Side-chain choices for a minibinder against a tail fiber protein

The site on this tail fiber protein posed a mixed chemical problem. Its strands displayed nonpolar side chains that gain from burial, while nearby loops carried polar and acidic groups that need a partner if they lose their water. A helical minibinder of 79 residues had to accommodate both. All structures and binding outcomes described here were computed, not measured.

Target sequence: MDLSTLDTSELANQGALLELRDPAGNPVLQEDGSPVTLILLGEDSDVVTQINNRNANQFLRGTSGSGQSVTAEMSRTNEINKFAAATVAWSGIVVDGEEVPFSTDAAKGLYRRFPWIRDQVRAFIGDRANFTKASRKS

Starting binder: SRAEARAEARESFISALRAPKGPLEEKDVKMFFSLVVGIAKNDQPDRGAEALVKMIRAYGYEISKEDLSRIVSFLKANQ

Computed backbone of the complex, before any changes:
């Protein structure tokens, strides 16, 4: 097997498509029946790796006494910012009766307001299997 | 009009999209074009378009980055 076909950093940088599910596990659909989707970068991507390193350094400085301690609220905010940075597009996000165009700031708001979306994004980004050719549409 | 621009963009997208491994699946076309429309509204459309090209290829289809970017720019200009 040529291991370069399993370069998880390259695959994570390509991104993958998450089809959103509601808390009961049912697909979330747009009015035309197509799935609500997000394009996400993986844990091994350059973007997520850089953010993970920055968050780890912040934590280490707090435990060594050289910086501010990391609180639960700061940790949640760091995670939301990470997931927003890993989001590059979406389709069909409607909140309070209005379509929400994608932006990094909109993604932060979405993940803060809807923990069940944030949980799916976390699980998706962290699973390398989602970023292989075998993950497409089946 | 906005509706005419979207219909024209959809036709251009279907024409640019190739399926070397079989027929175009209508549900895939609908899903991908929904993302094209969404990306045209992004604050950074180029990043989204680049990601979508990679997604389309991962599904076994083909589209050039140039064609997708042109369609996104057309939609952005007609919103």

Each mutant was made from, and compared with, the best design so far, called the parent. Substituted positions always belong to the binder.

The first mutant changed S to Y at position 34, in helix 2, where serine hydrogen-bonded to target Q30 and S91. In simulations, it was predicted to bind less favorably than the parent. No reliable pose emerged; the ring was probably too large for the serine's polar niche.

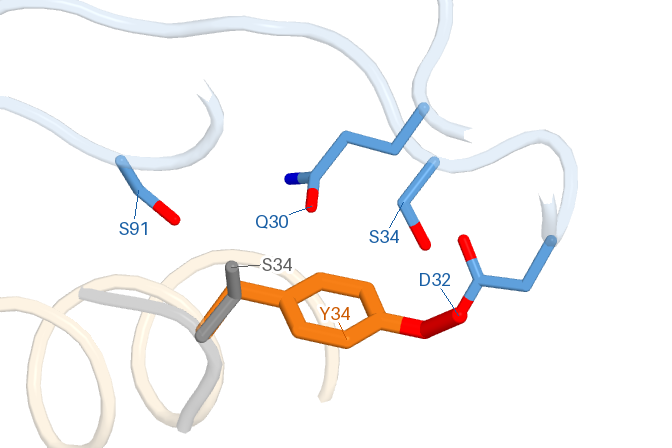
S to Y at position 34 near target Q30 and S91, with the old side chain gray, the new one orange and target residues blue. Here and below, any dashes link polar atoms that lie close in one sampled model; the text goes by what most predictions agree on, which may be fewer bonds.

S to T at position 34 was paired with L to H at position 52, a helix 3 leucine resting on target I39. The pair was predicted to disfavor binding. The binder's placement became uncertain, and either threonine's extra methyl or a polar ring against isoleucine could have been responsible.

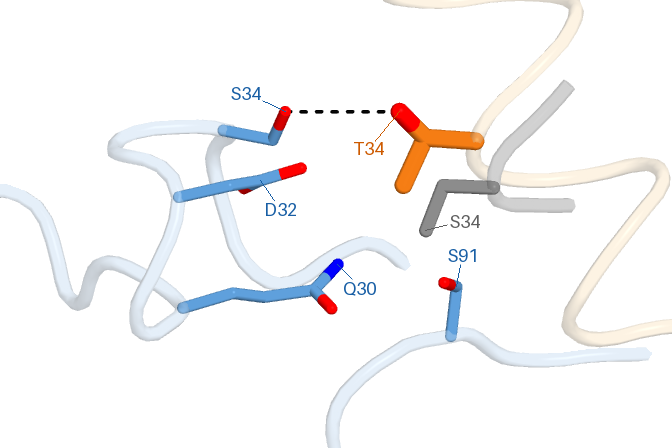
S to T at position 34, near target Q30 and S91.

Next came R to M at position 47 and A to E at position 58, both in helix 3. The arginine touched target V88 and hydrogen-bonded to the target's A85 backbone, while the alanine grazed target R136. This form was predicted to grip far more tightly and became the parent. The binder shifted, setting M47 against target L41 and V47 and leaving E58 just reaching target S135 and R136. Nonpolar burial and charge attraction may both have helped.

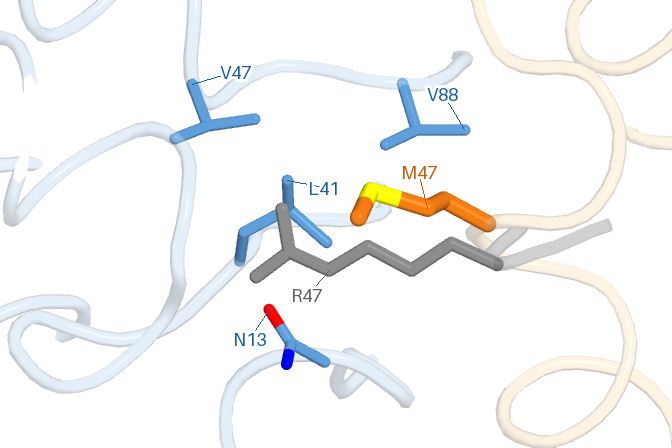
R to M at position 47, near target L41, V47 and V88.

E to A at position 58 then removed the glutamate that brushed target S135 and R136. Expected binding was far weaker than the parent's, with no dependable pose. The glutamate mattered more than its sparse contacts suggested, perhaps through attraction to target R136, since charges act at a distance.

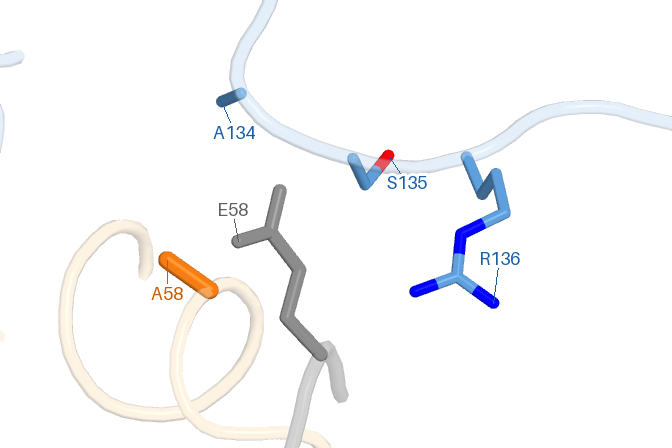
E to A at position 58, near target A134, S135 and R136.

Another mutant combined K to R at position 27 with Y to F at position 59. The lysine lay against target D32, and the tyrosine hydrogen-bonded to target E19. By prediction, it probably bound far worse, and its position was unresolved. Phenylalanine lacks tyrosine's hydroxyl, a plausible cost, although the bulkier arginine could also have contributed.

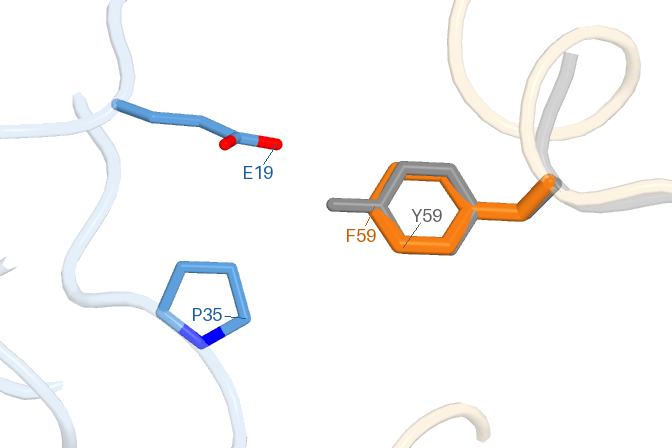
Y to F at position 59, near target E19 and P35.

K to H at position 30 and A to N at position 51 replaced a lysine salt-bridged to target D32 and an alanine touching target G15. Their computed effect was to weaken binding greatly, leaving no credible pose. Mostly neutral histidine would replace a charge poorly, and asparagine may have crowded the target backbone.

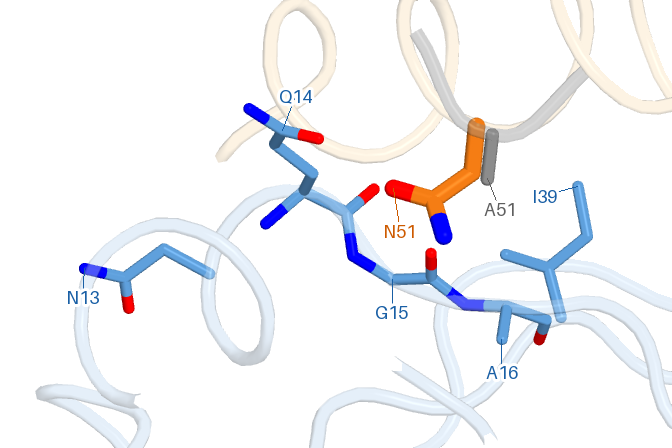
A to N at position 51, near target Q14, G15 and I39.

I to M at position 39 came with Q to L at position 44. The binder's isoleucine met the target's own I39, and the loop glutamine skimmed target V47. The modelled binding of this mutant was far less favorable, and it could not be placed reliably. Both new residues were nonpolar, so shape or the loss of glutamine's amide may have mattered.

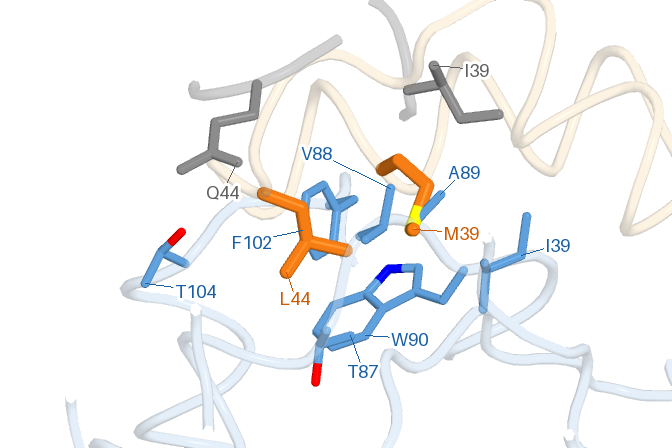
I to M at position 39 and Q to L at position 44, near target I39, A89 and F102.

E to M at position 58 put an uncharged chain of similar length where glutamate approached target S135 and R136. Applied to the parent, it was predicted to disfavor binding strongly. No clear pose remained. Together with the alanine result, this suggested that the carboxylate counted for more than reach.

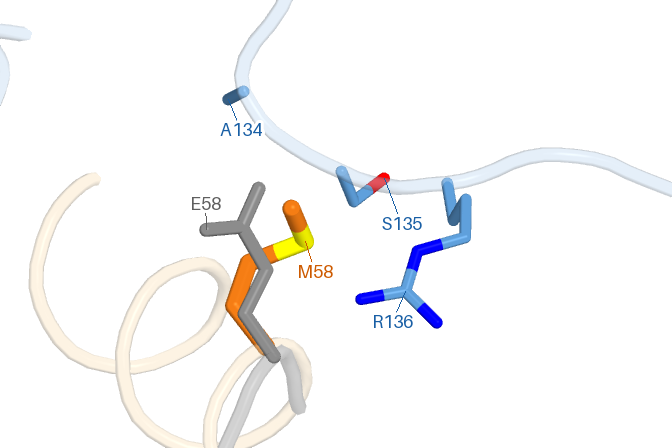
E to M at position 58, near target S135 and R136.

K to H at position 30, the partner of target D32, was next joined by L to H at position 35, where leucine nestled among target I39, A89, W90 and S91. The modelled grip was far looser, and the geometry uncertain. Burying a polar ring in that largely nonpolar patch may have compounded the loss of charge.

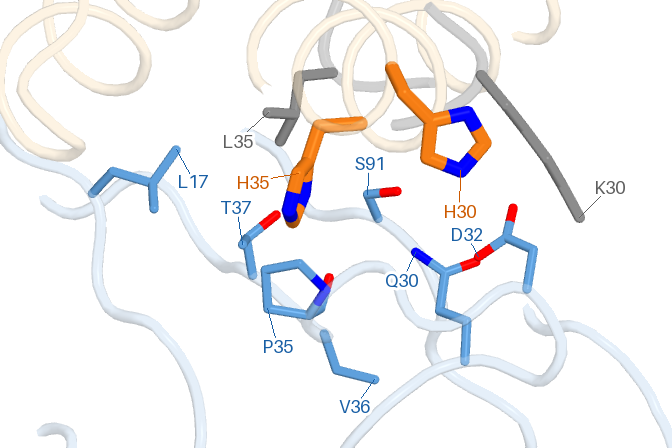
L to H at position 35 and K to H at position 30, near target D32, T37 and S91.

Q to Y at position 44 enlarged the loop residue that lightly touched target V47. Binding was expected to be far weaker, and no trustworthy pose was found. The faint original contact did not explain so large an effect.

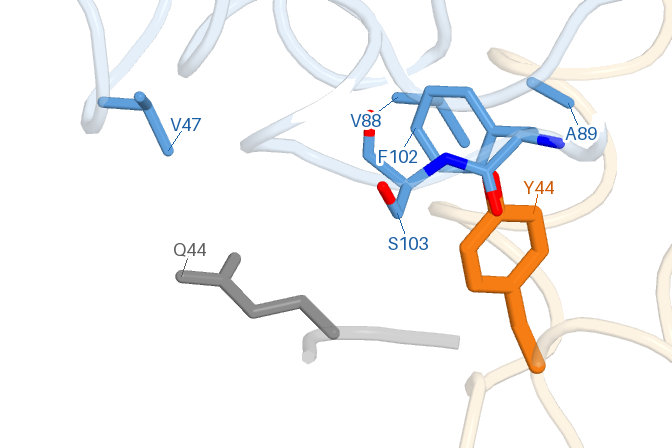
Q to Y at position 44, near target V47, V88 and F102.

K to Y at position 30 changed only the lysine paired with target D32. The prediction was that this mutant probably bound worse. The tyrosine hydrogen-bonded to target E99 instead, apparently a poor exchange for a salt bridge.

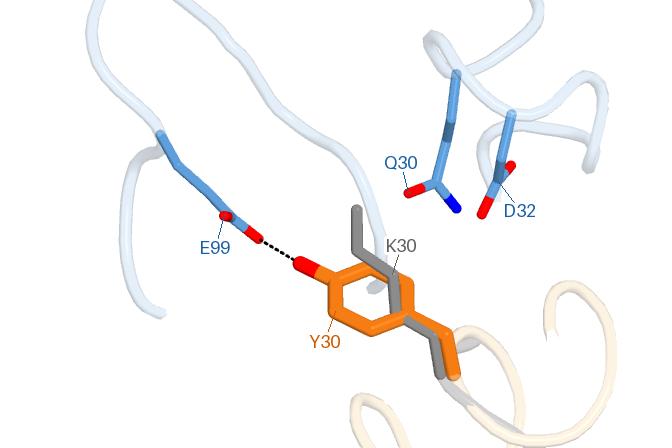
K to Y at position 30, near target D32 and E99.

N to S at position 42 shortened a loop residue that touched target V88 and hydrogen-bonded to its backbone. The computed effect was to strengthen binding, and this mutant became the parent. The binder shifted, its S42 settling against target F102 and its S34 regaining hydrogen bonds to target Q30 and S91. The smaller residue may have let helix 2 seat better.

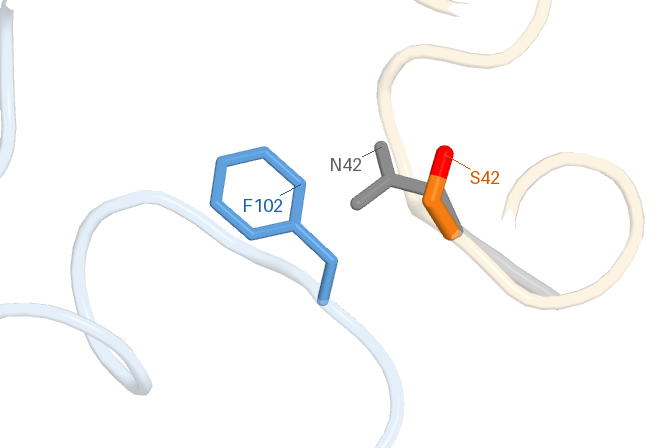
N to S at position 42, near target F102.

E to A at position 58 was repeated in this parent, where the glutamate's backbone hydrogen-bonded to target S135 and R136. The mutant was predicted to bind less favorably. Alanine rested on target R136 without those bonds. Because alanine has the same backbone groups, glutamate's side chain probably helped indirectly, by holding the two segments together.

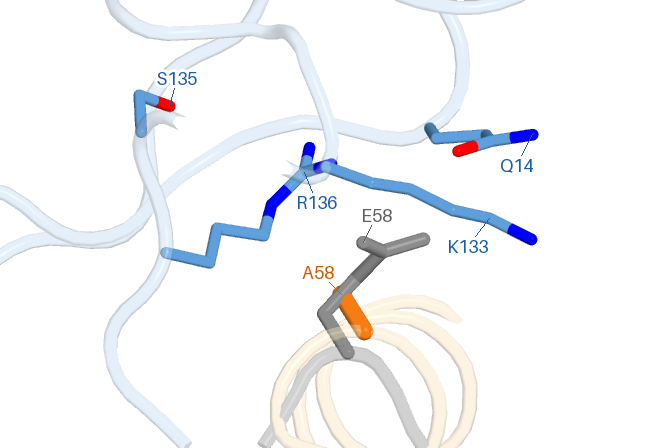
E to A at position 58, near target K133, S135 and R136.

K to T at position 21 and S to L at position 42 altered loop residues touching target K137 and F102, respectively. Together they were predicted to disfavor binding heavily, with no settled pose. A need for a small residue at 42 would fit both this and the asparagine result, though position 21 could share the blame.

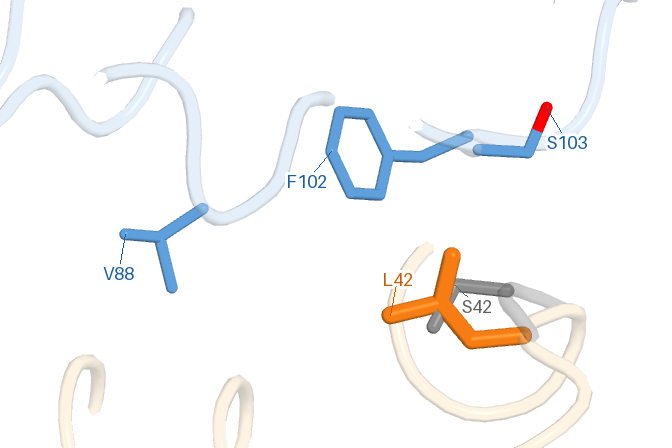
S to L at position 42, near target V88, F102 and S103.

D to L at position 43 accompanied Y to W at position 59. The aspartate touched target S103 and shared a backbone hydrogen bond with target F102, while the tyrosine leaned on target R136. This form was computed to grip far less tightly and lacked a reliable placement. Either the lost charge or the larger ring could have been at fault.

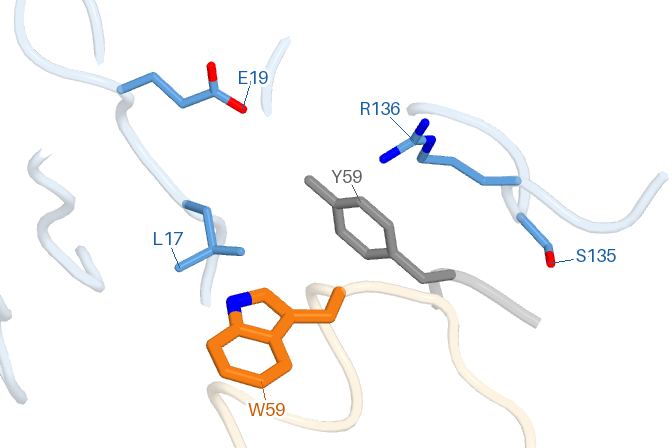
Y to W at position 59, near target E19 and R136.

D to N at position 43, beside target F102 and S103, came with M to W at position 55, where methionine covered target G15, A16 and I39. Expected binding was far weaker than the parent's. Asparagine kept the loop contacts, but tryptophan lay on target A16 and L17, and binder I39 lost touch with target A89. The ring may have wedged the surfaces apart, although a charge was removed too.

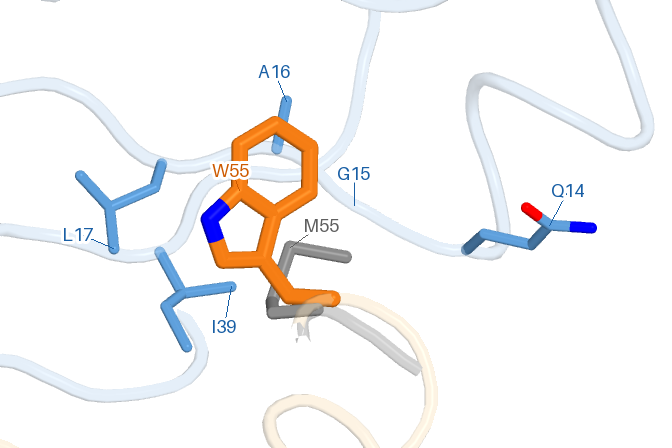
M to W at position 55, near target A16, L17 and I39.

G to A at position 48, which grazed target V88 and A89, was combined with Y to R at position 59, which lay against target R136. By prediction, the mutant probably bound far worse. With no clear pose to inspect, crowding by the new methyl and repulsion between arginines both remained plausible.

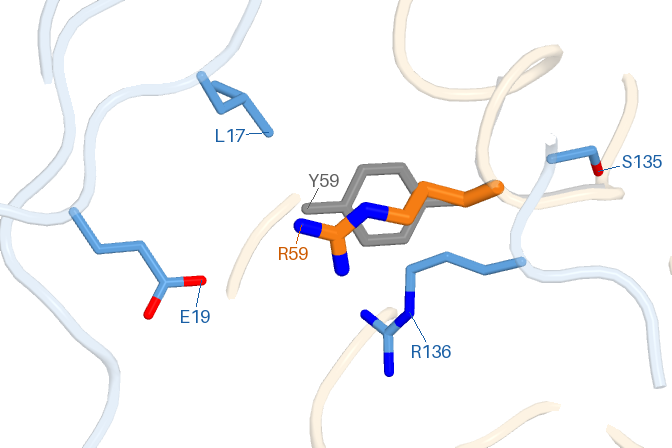
Y to R at position 59, near target E19 and R136.

G to D at position 38 and M to V at position 55 replaced a glycine just reaching target W90 and the methionine over target G15, A16 and I39. Their predicted effect was to strengthen binding, and both were kept. Aspartate hydrogen-bonded to target S91 and the target's G92 backbone, while valine fitted against target L17 and I39. These contacts apparently outweighed the nearby like charge of target E99 and a lost hydrogen bond from binder Q44 to target T104. Neither substitution was tested alone.

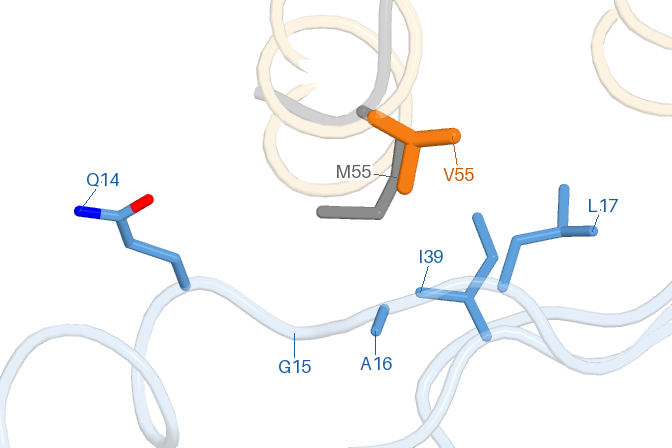
M to V at position 55, near target L17 and I39.

That mutant was the best overall, with predicted binding far better than the starting binder's and a confidently modelled interface. It carried D38, S42, M47, V55 and E58.

Final binder: SRAEARAEARESFISALRAPKGPLEEKDVKMFFSLVVDIAKSDQPDMGAEALVKVIREYGYEISKEDLSRIVSFLKANQ

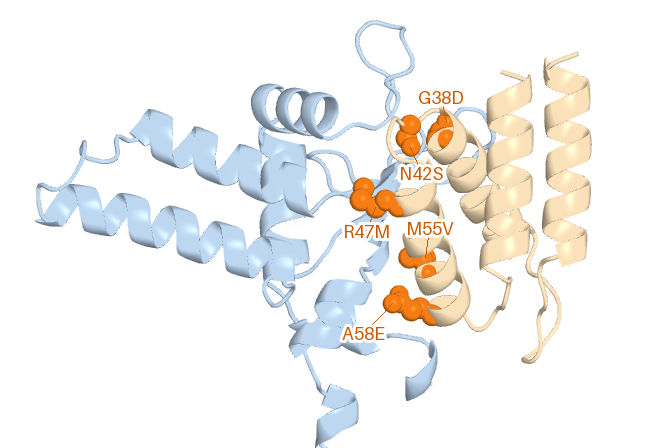
The final complex, with the target pale blue, the binder pale orange and side chains that differ from the start as orange spheres.

The predictions favored a nonpolar center of modestly sized side chains, with binder M31, L35, I39, M47, A51, L52 and V55 covering target L17, I39 and V88 to W90. Around it they favored precise polar partners: binder S34 for target Q30 and S91, K30 near target D32, and E58 beside target S135 and R136. A small serine suited position 42, next to the backbone bond between binder D43 and target F102, and D38 was favored in company with V55.

Single substitutions argued against tyrosine at positions 30, 34 and 44, and against alanine or methionine at 58. Paired substitutions warned, less specifically, against polar residues at 35, 51 and 52, extra bulk at 42, 48 and 55, and replacing binder D43 or Y59.